Target, the anti-sigma factor antagonist of Alteromonas sediminis: MIMHIVHQQKNDGYLTVKVSGEMDSSRCAKVQPTIETIIQNGAQATVELDMSRVTFLDSSGVGLIVFMFKRLKATGGDLKLHSVNGQPRELIELLRIDKAMDVSWTHKETHRLAS

Starting nanobody, numbered sequentially along the chain: QVQLAESGGGLVQPGGSLRLSCSASGGLSGIHIMGWYRQAPGKQRELVASIIIVEGDFTNYADSVKGRFTISRDNVEKRVYLEMNNLKPEDTAVYYCNALVGSTFYWGQGTQVTVSS

This is the structural model for those sequences.
Amino acid sequence: MIMHIVHQQKNDGYLTVKVSGEMDSSRCAKVQPTIETIIQNGAQATVELDMSRVTFLDSSGVGLIVFMFKRLKATGGDLKLHSVNGQPRELIELLRIDKAMDVSWTHKETHRLAS
Amino acid sequence: QVQLAESGGGLVQPGGSLRLSCSASGGLSGIHIMGWYRQAPGKQRELVASIIIVEGDFTNYADSVKGRFTISRDNVEKRVYLEMNNLKPEDTAVYYCNALVGSTFYWGQGTQVTVSS
């Protein structure tokens, strides 16, 4: 499984970054230069990390997310996690990361429209 | 591999203080997360506080303990503490030290904290 980071940029103080695959020690180490670039481009802006295609998260992945959060907050920016699901959601809820930063789960609830 | 041992539990009156300590041995390396969980009778185990061992450390607390409890670690990074102030009867539980390394959770055996008048 290959970890990909694809980022999109908006001209309203808001930067969307898409991540896919597994966020473990080896894969997080490989994307470190890309993460540094995202932090620089997201200075004083809100970075939204789209995790809809992230399938696995371990302590290294959590560490990377927190690293980004702390670096962005230091510049006056912010980090938001978007569309977190599956095992990554279970871990983020367990560690209460969603109480320390803005996290949204799935972007669509399957049963709301049927009622 | 990783072995965790808690100490510092006991009986205390409401408003009192306790300091829990957790020693870790074995292969703690790289980015890891340590924390304290608690389980009261008839309830599920819940996170009390966590510390993510990264640059500058990152701490997180359950809402029910925020402002009263403080998680910390020592300089050698092999021991984690939970300072518990202004204790309330609802803090009564078995407190467990926990470590997450990679995808593996390690647990201590627990220490009892009882808050009663």
């Amino acid at each position: 499984m290959i970890m990909h980071i694809v980022h999109q940029q908006k001209n309203d103080g808001y930067l969307t970054v898409k991540v896919s695959g597994e966020m473990d020690s080896s894969r997080c180490a490989k994307v470190q230069p890309t993460i540094e670039t995202i932090i620089q481009n997201g200075a004083q802006a809100t970075v939204e990390l789209d995790m809809s295609r992230v399938t696995f998260l371990d302590s290294s992945g959590v560490g990377l997310i927190v690293f980004m959060f702390k670096r962005l907050k230091a510049t006056g920016g912010d980090l938001k996690l978007h569309s977190v699901n599956g095992q990554p959601r279970e871990l983020i809820e367990l560690l209460r990361i969603d109480k320390a930063m803005d996290v949204s789960w799935t972007h669509k609830e399957t049963h709301r429209l049927a009622s | 591999q990783v072995q965790l041992a808690e100490s510092g539990g006991g009986l205390v009156q409401p408003g009192g203080s306790l300091r829990l300590s957790c020693s870790a041995s074995g292969g703690l390396s790289g980015i890891h997360i340590m924390g304290w969980y608690r389980q009261a009778p008839g309830k599920q185990r819940e996170l009390v506080a966590s510390i993510i061992i990264v640059e500058g450390d990152f701490t997180n607390y359950a809402d029910s303990v925020k402002g009263r409890f403080t998680i910390s670690r020592d300089n050698v990074e092999k021991r984690v503490y939970l300072e518990m102030n202004n204790l309330k009867p609802e803090d009564t539980a078995v407190y467990y030290c926990n470590a997450l390394v990679g995808s593996t959770f390690y647990w201590g055996q627990g220490t009892q904290v009882t808050v009663s008048s």

All structures and outcomes were computed rather than measured, with each edit judged by comparing predicted interfaces.

## Candidate 1: position 33

The CDR1 edit p.Ile33Phe ranked lower than the starting design, which remained the template. Isoleucine had rested against target Ser59, Val62 and Leu95, whereas phenylalanine reached only Leu95. Binder His32 and Val54 gained contacts, but hydrogen bonds to target Lys70 and Leu95 disappeared, suggesting that the larger ring shifted the fit.

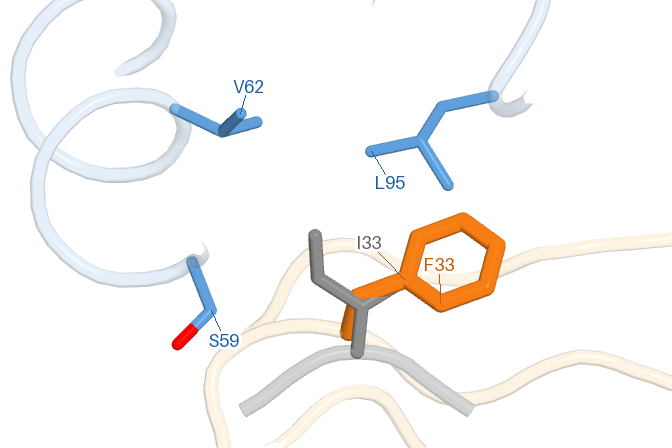
The p.Ile33Phe edit, with the old side chain gray, the new one orange, and target Ser59, Val62 and Leu95 blue. The close-ups each come from a single predicted structure, whose polar contacts are dashed; a bond that most other predictions lack is treated as absent in the text.

## Candidate 2: position 52

In CDR2, p.Ile52Met gave a predicted gain and was carried forward. Isoleucine had only grazed target Val62, Val66 and Ile97, while methionine settled against the helix at Val62, Gly63 and Val66. Its longer, flexible side chain probably reached this nonpolar surface more easily. Among other shifts, binder Val54 met target Phe67.

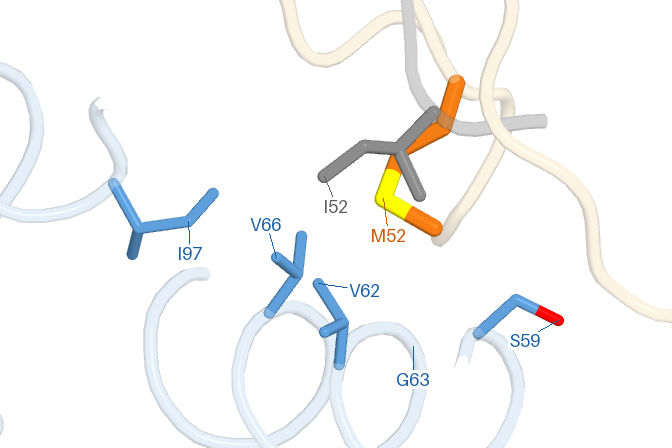
The p.Ile52Met edit beside target Ser59, Val62, Gly63, Val66 and Ile97.

## Candidate 3: position 31

Predicted affinity increased with p.Ile31Thr in CDR1, and this candidate became the template. Threonine kept the backbone hydrogen bond to target Ser59 and the packing against Ser59 and Ser60, giving up only Gly63. A small polar residue may suit these serines, though no new contact explained the gain.

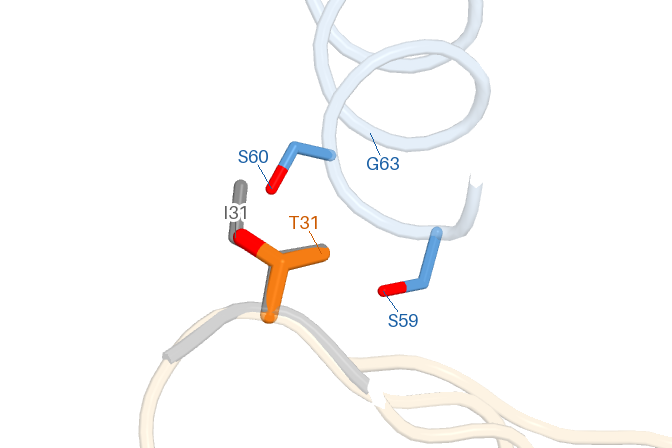
Target Ser59, Ser60 and Gly63 around p.Ile31Thr.

## Candidate 4: position 32

The calculation disfavored p.His32Tyr, so histidine stayed. Both versions of this CDR1 residue merely brushed target Ser59. Elsewhere, binder Met52 gained contact with target Gly63, while binder Glu55 lost a salt bridge to target Arg71, so the cost may have been indirect.

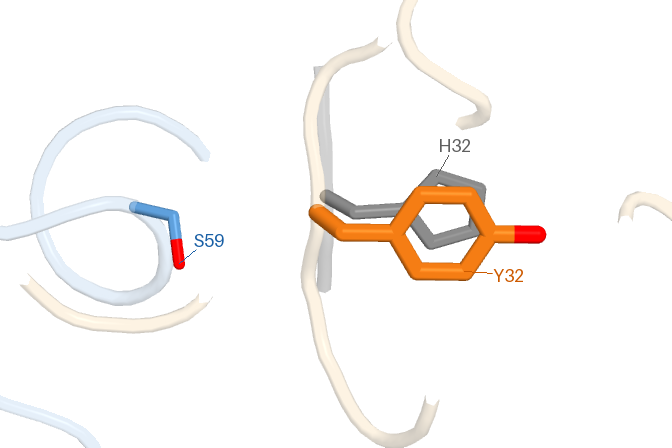
The p.His32Tyr edit near target Ser59.

## Candidate 5: position 31

With p.Thr31Met, predicted affinity was essentially unchanged, and the template kept threonine. Methionine preserved the contacts with target Ser59 and Ser60 and restored the one with Gly63. Neither polarity nor release from Gly63 therefore seemed enough to explain threonine's advantage over isoleucine.

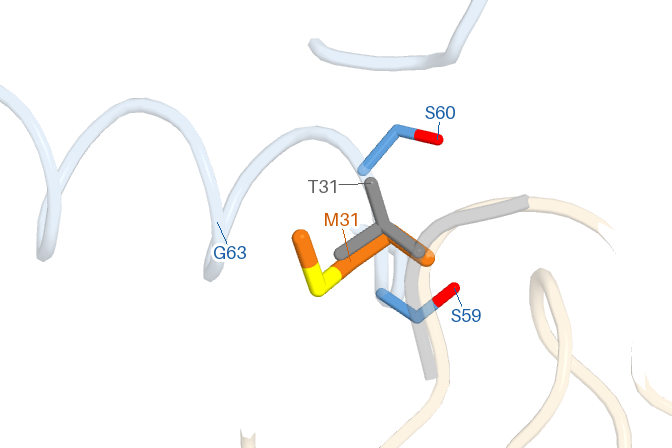
The p.Thr31Met edit with target Ser59, Ser60 and Gly63.

## Candidate 6: position 101

The CDR3 edit p.Val101Leu ranked about level with the template and was not kept. Like valine, leucine hardly reached target Ser59, so its extra length apparently found little to pack against.

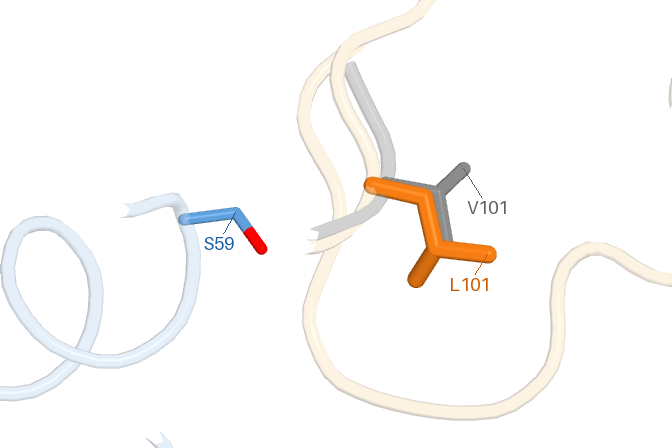
Target Ser59 beside p.Val101Leu.

## Candidate 7: position 58

A large predicted loss followed p.Phe58Met in CDR2, and the edit was dropped. Phenylalanine had lain against target Val66, Phe69 and Ala100; methionine lost Phe69, the aromatic partner. Binder Val54 also came away from target Val66, Phe67 and Lys70, suggesting that the ring helped seat the surrounding loop.

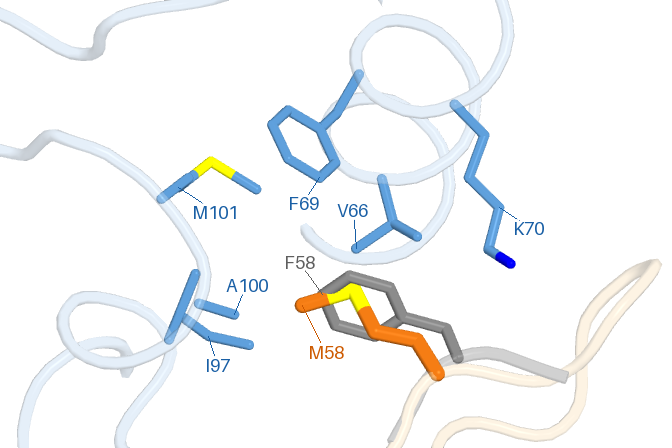
The p.Phe58Met edit facing target Val66, Phe69, Lys70, Ile97, Ala100 and Met101.

## Candidate 8: position 58

The modelled interaction got much weaker with p.Phe58Leu, leaving the template unchanged. Leucine held target Val66 but missed Phe69 and Ala100, and binder Val54 and Glu55 both lost target Phe67. Hydrophobicity alone apparently could not replace the reach and flat face of the ring.

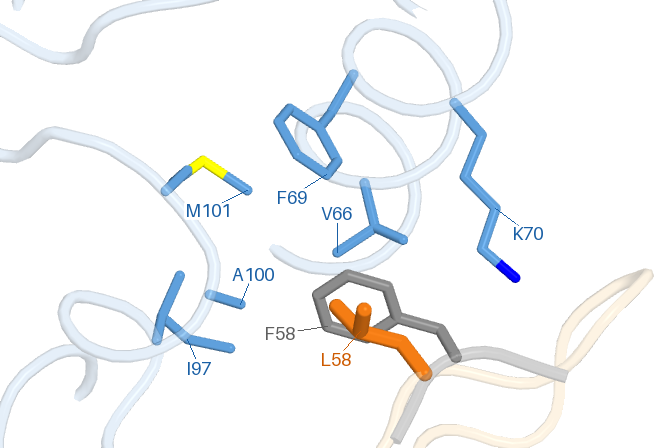
The p.Phe58Leu edit among target residues including Val66, Phe69 and Ala100.

## Candidate 9: position 105

In CDR3, p.Phe105His ranked higher and entered the template. Phenylalanine had packed against target Leu91, Leu94 and Leu95, yet histidine only skimmed Leu94, so the local contacts did not explain the gain. Binder Ile33, Leu47 and Glu55 picked up packing against target Ser59, Leu95 and Lys70, respectively. The binder may have settled better overall, although it also lost some polar contacts.

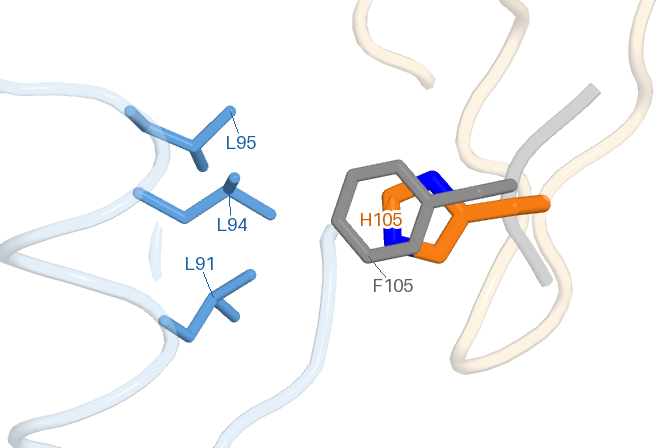
Target Leu91, Leu94 and Leu95 around p.Phe105His.

## Candidate 10: position 57

The calculation was indifferent to p.Asp57Tyr in CDR2, and aspartate was retained. Both residues hydrogen-bonded to target Lys70 through their backbone, which probably explained why such different side chains were interchangeable.

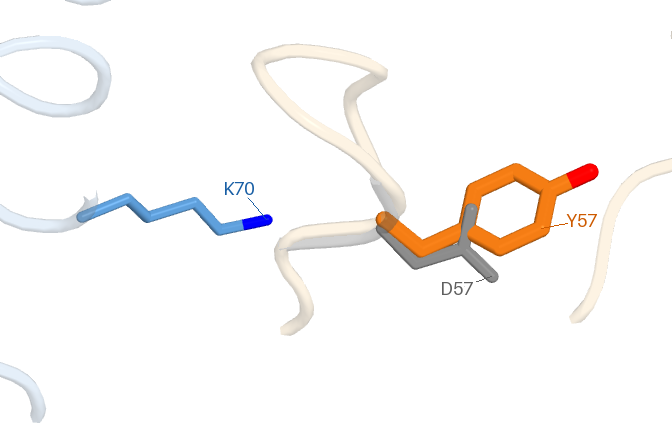
The p.Asp57Tyr edit next to target Lys70.

## Candidate 11: position 58

Predicted affinity decreased sharply with p.Phe58Val, which was set aside. In this template, phenylalanine contacted target Val66, Phe69, Lys70, Ile97 and Ala100. Valine kept only Val66 and Lys70, and was presumably too short to span the patch. Binder Val54 again lost its hold, and new hydrogen bonds from binder Asn60 to the target backbone did not compensate.

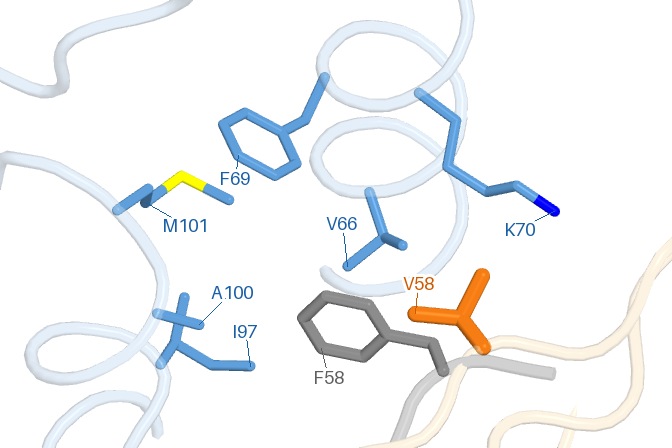
The p.Phe58Val edit with target Val66, Phe69, Lys70, Ile97, Ala100 and Met101.

## Candidate 12: position 58

The p.Phe58Pro candidate ranked far lower and was discarded. Of the ring's target partners, only Val66 remained, and binder Val54 lost its packing and its hydrogen bond. Proline may have strained the backbone, but loss of the aromatic ring was the feature shared by every replacement here.

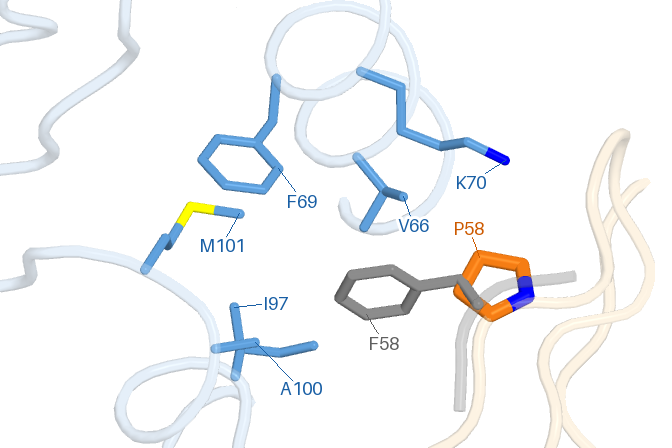
The p.Phe58Pro edit opposite target residues including Val66, Phe69 and Ile97.

## Candidate 13: position 103

Neither a predicted gain nor a loss came from p.Ser103Ala in CDR3, so serine stayed. Either residue lay against target Phe56, implying that the hydroxyl contributed little.

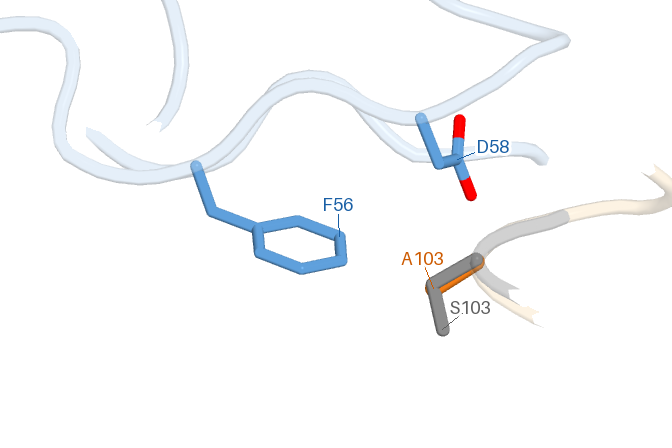
Target Phe56 and Asp58 near p.Ser103Ala.

## Candidate 14: position 54

The CDR2 edit p.Val54Tyr was strongly disfavored by the calculation and went no further. Valine had nestled against target Val66 and Phe67 while its backbone hydrogen-bonded to Lys70. Tyrosine made no consistent contact with the target, and binder Glu55 stopped packing against target Lys70. The bulky ring probably could not fit where valine had sat.

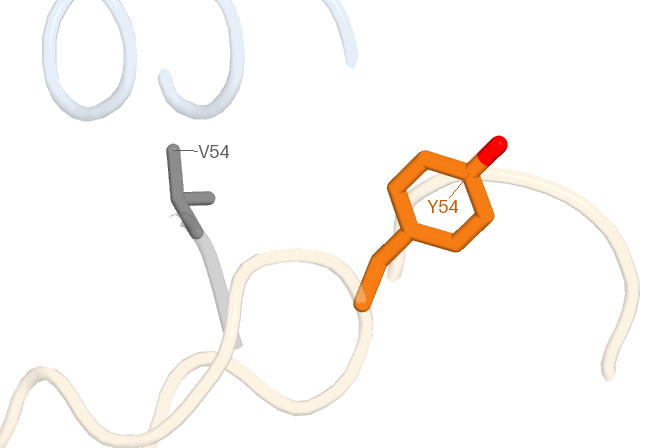
The p.Val54Tyr edit, with the old binder overlaid on the new pose and no target residue near enough to draw.

## Candidate 15: position 55

The modelled interaction held about steady with p.Glu55Tyr, and the template kept glutamate. Tyrosine preserved the packing against target Phe67 and Lys70 and the backbone hydrogen bond to Lys70, and also reached Arg71. Meanwhile, binder Phe58 lost contact with target Lys70, which may have offset the addition.

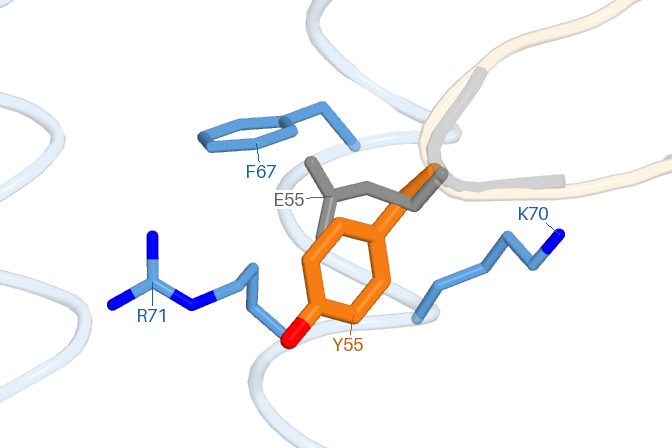
The p.Glu55Tyr edit alongside target Phe67, Lys70 and Arg71.

## Candidate 16: position 52

Predicted affinity decreased with p.Met52Asn, so methionine remained. It had packed against target Val62, whereas the shorter, polar asparagine only grazed Val62, Gly63 and Val66. As with isoleucine, limited reach was a plausible cause. Target Arg96 also lost its hydrogen bond to the backbone of binder Tyr61 and its salt bridge with binder Asp63.

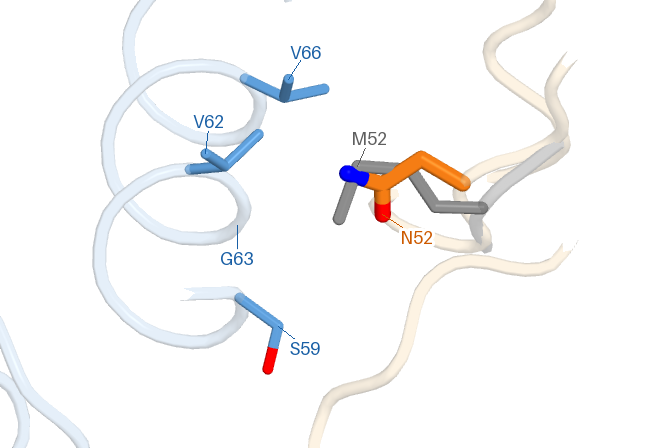
Target Ser59, Val62, Gly63 and Val66 around p.Met52Asn.

## The final design and the target's preferences

Candidate 9, carrying p.Ile31Thr + p.Ile52Met + p.Phe105His, was the best overall. It ranked far higher than the starting design, and its interface was predicted with confidence.

Final sequence: QVQLAESGGGLVQPGGSLRLSCSASGGLSGTHIMGWYRQAPGKQRELVASIMIVEGDFTNYADSVKGRFTISRDNVEKRVYLEMNNLKPEDTAVYYCNALVGSTHYWGQGTQVTVSS

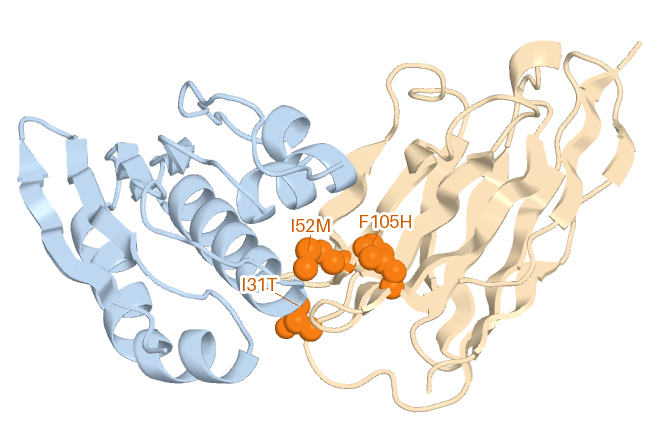
The final complex, with the target pale blue, the binder pale orange and the side chains of p.Ile31Thr + p.Ile52Met + p.Phe105His as orange spheres.

Above all, the predictions favored a CDR2 fitted to the target's nonpolar helical surface. That meant an aromatic ring at binder position 58 against target Val66, Phe69, Ile97 and Ala100, a compact hydrophobic residue at 54 against target Val66 and Phe67, and a long, flexible one at 52 reaching target Val62. Outside that loop, they preferred isoleucine to phenylalanine at binder position 33, threonine or methionine at 31, and histidine to phenylalanine at 105.

The modelled polar contacts came largely from the binder's backbone: Val54 through Asp57 engaged target Lys70, and binder Thr31 and Gly102 engaged target Ser59. The binder's framework added packing from Tyr37 and Leu47 and a salt bridge from Asp63 to target Arg96, though no edit tested these residues. The replacements tried at binder positions 55, 57, 101 and 103 made little difference.

The calculations argued most strongly against a nonaromatic residue at binder position 58 or a bulky ring at 54. They also disfavored a short polar residue at 52, phenylalanine at 33 and tyrosine at 32.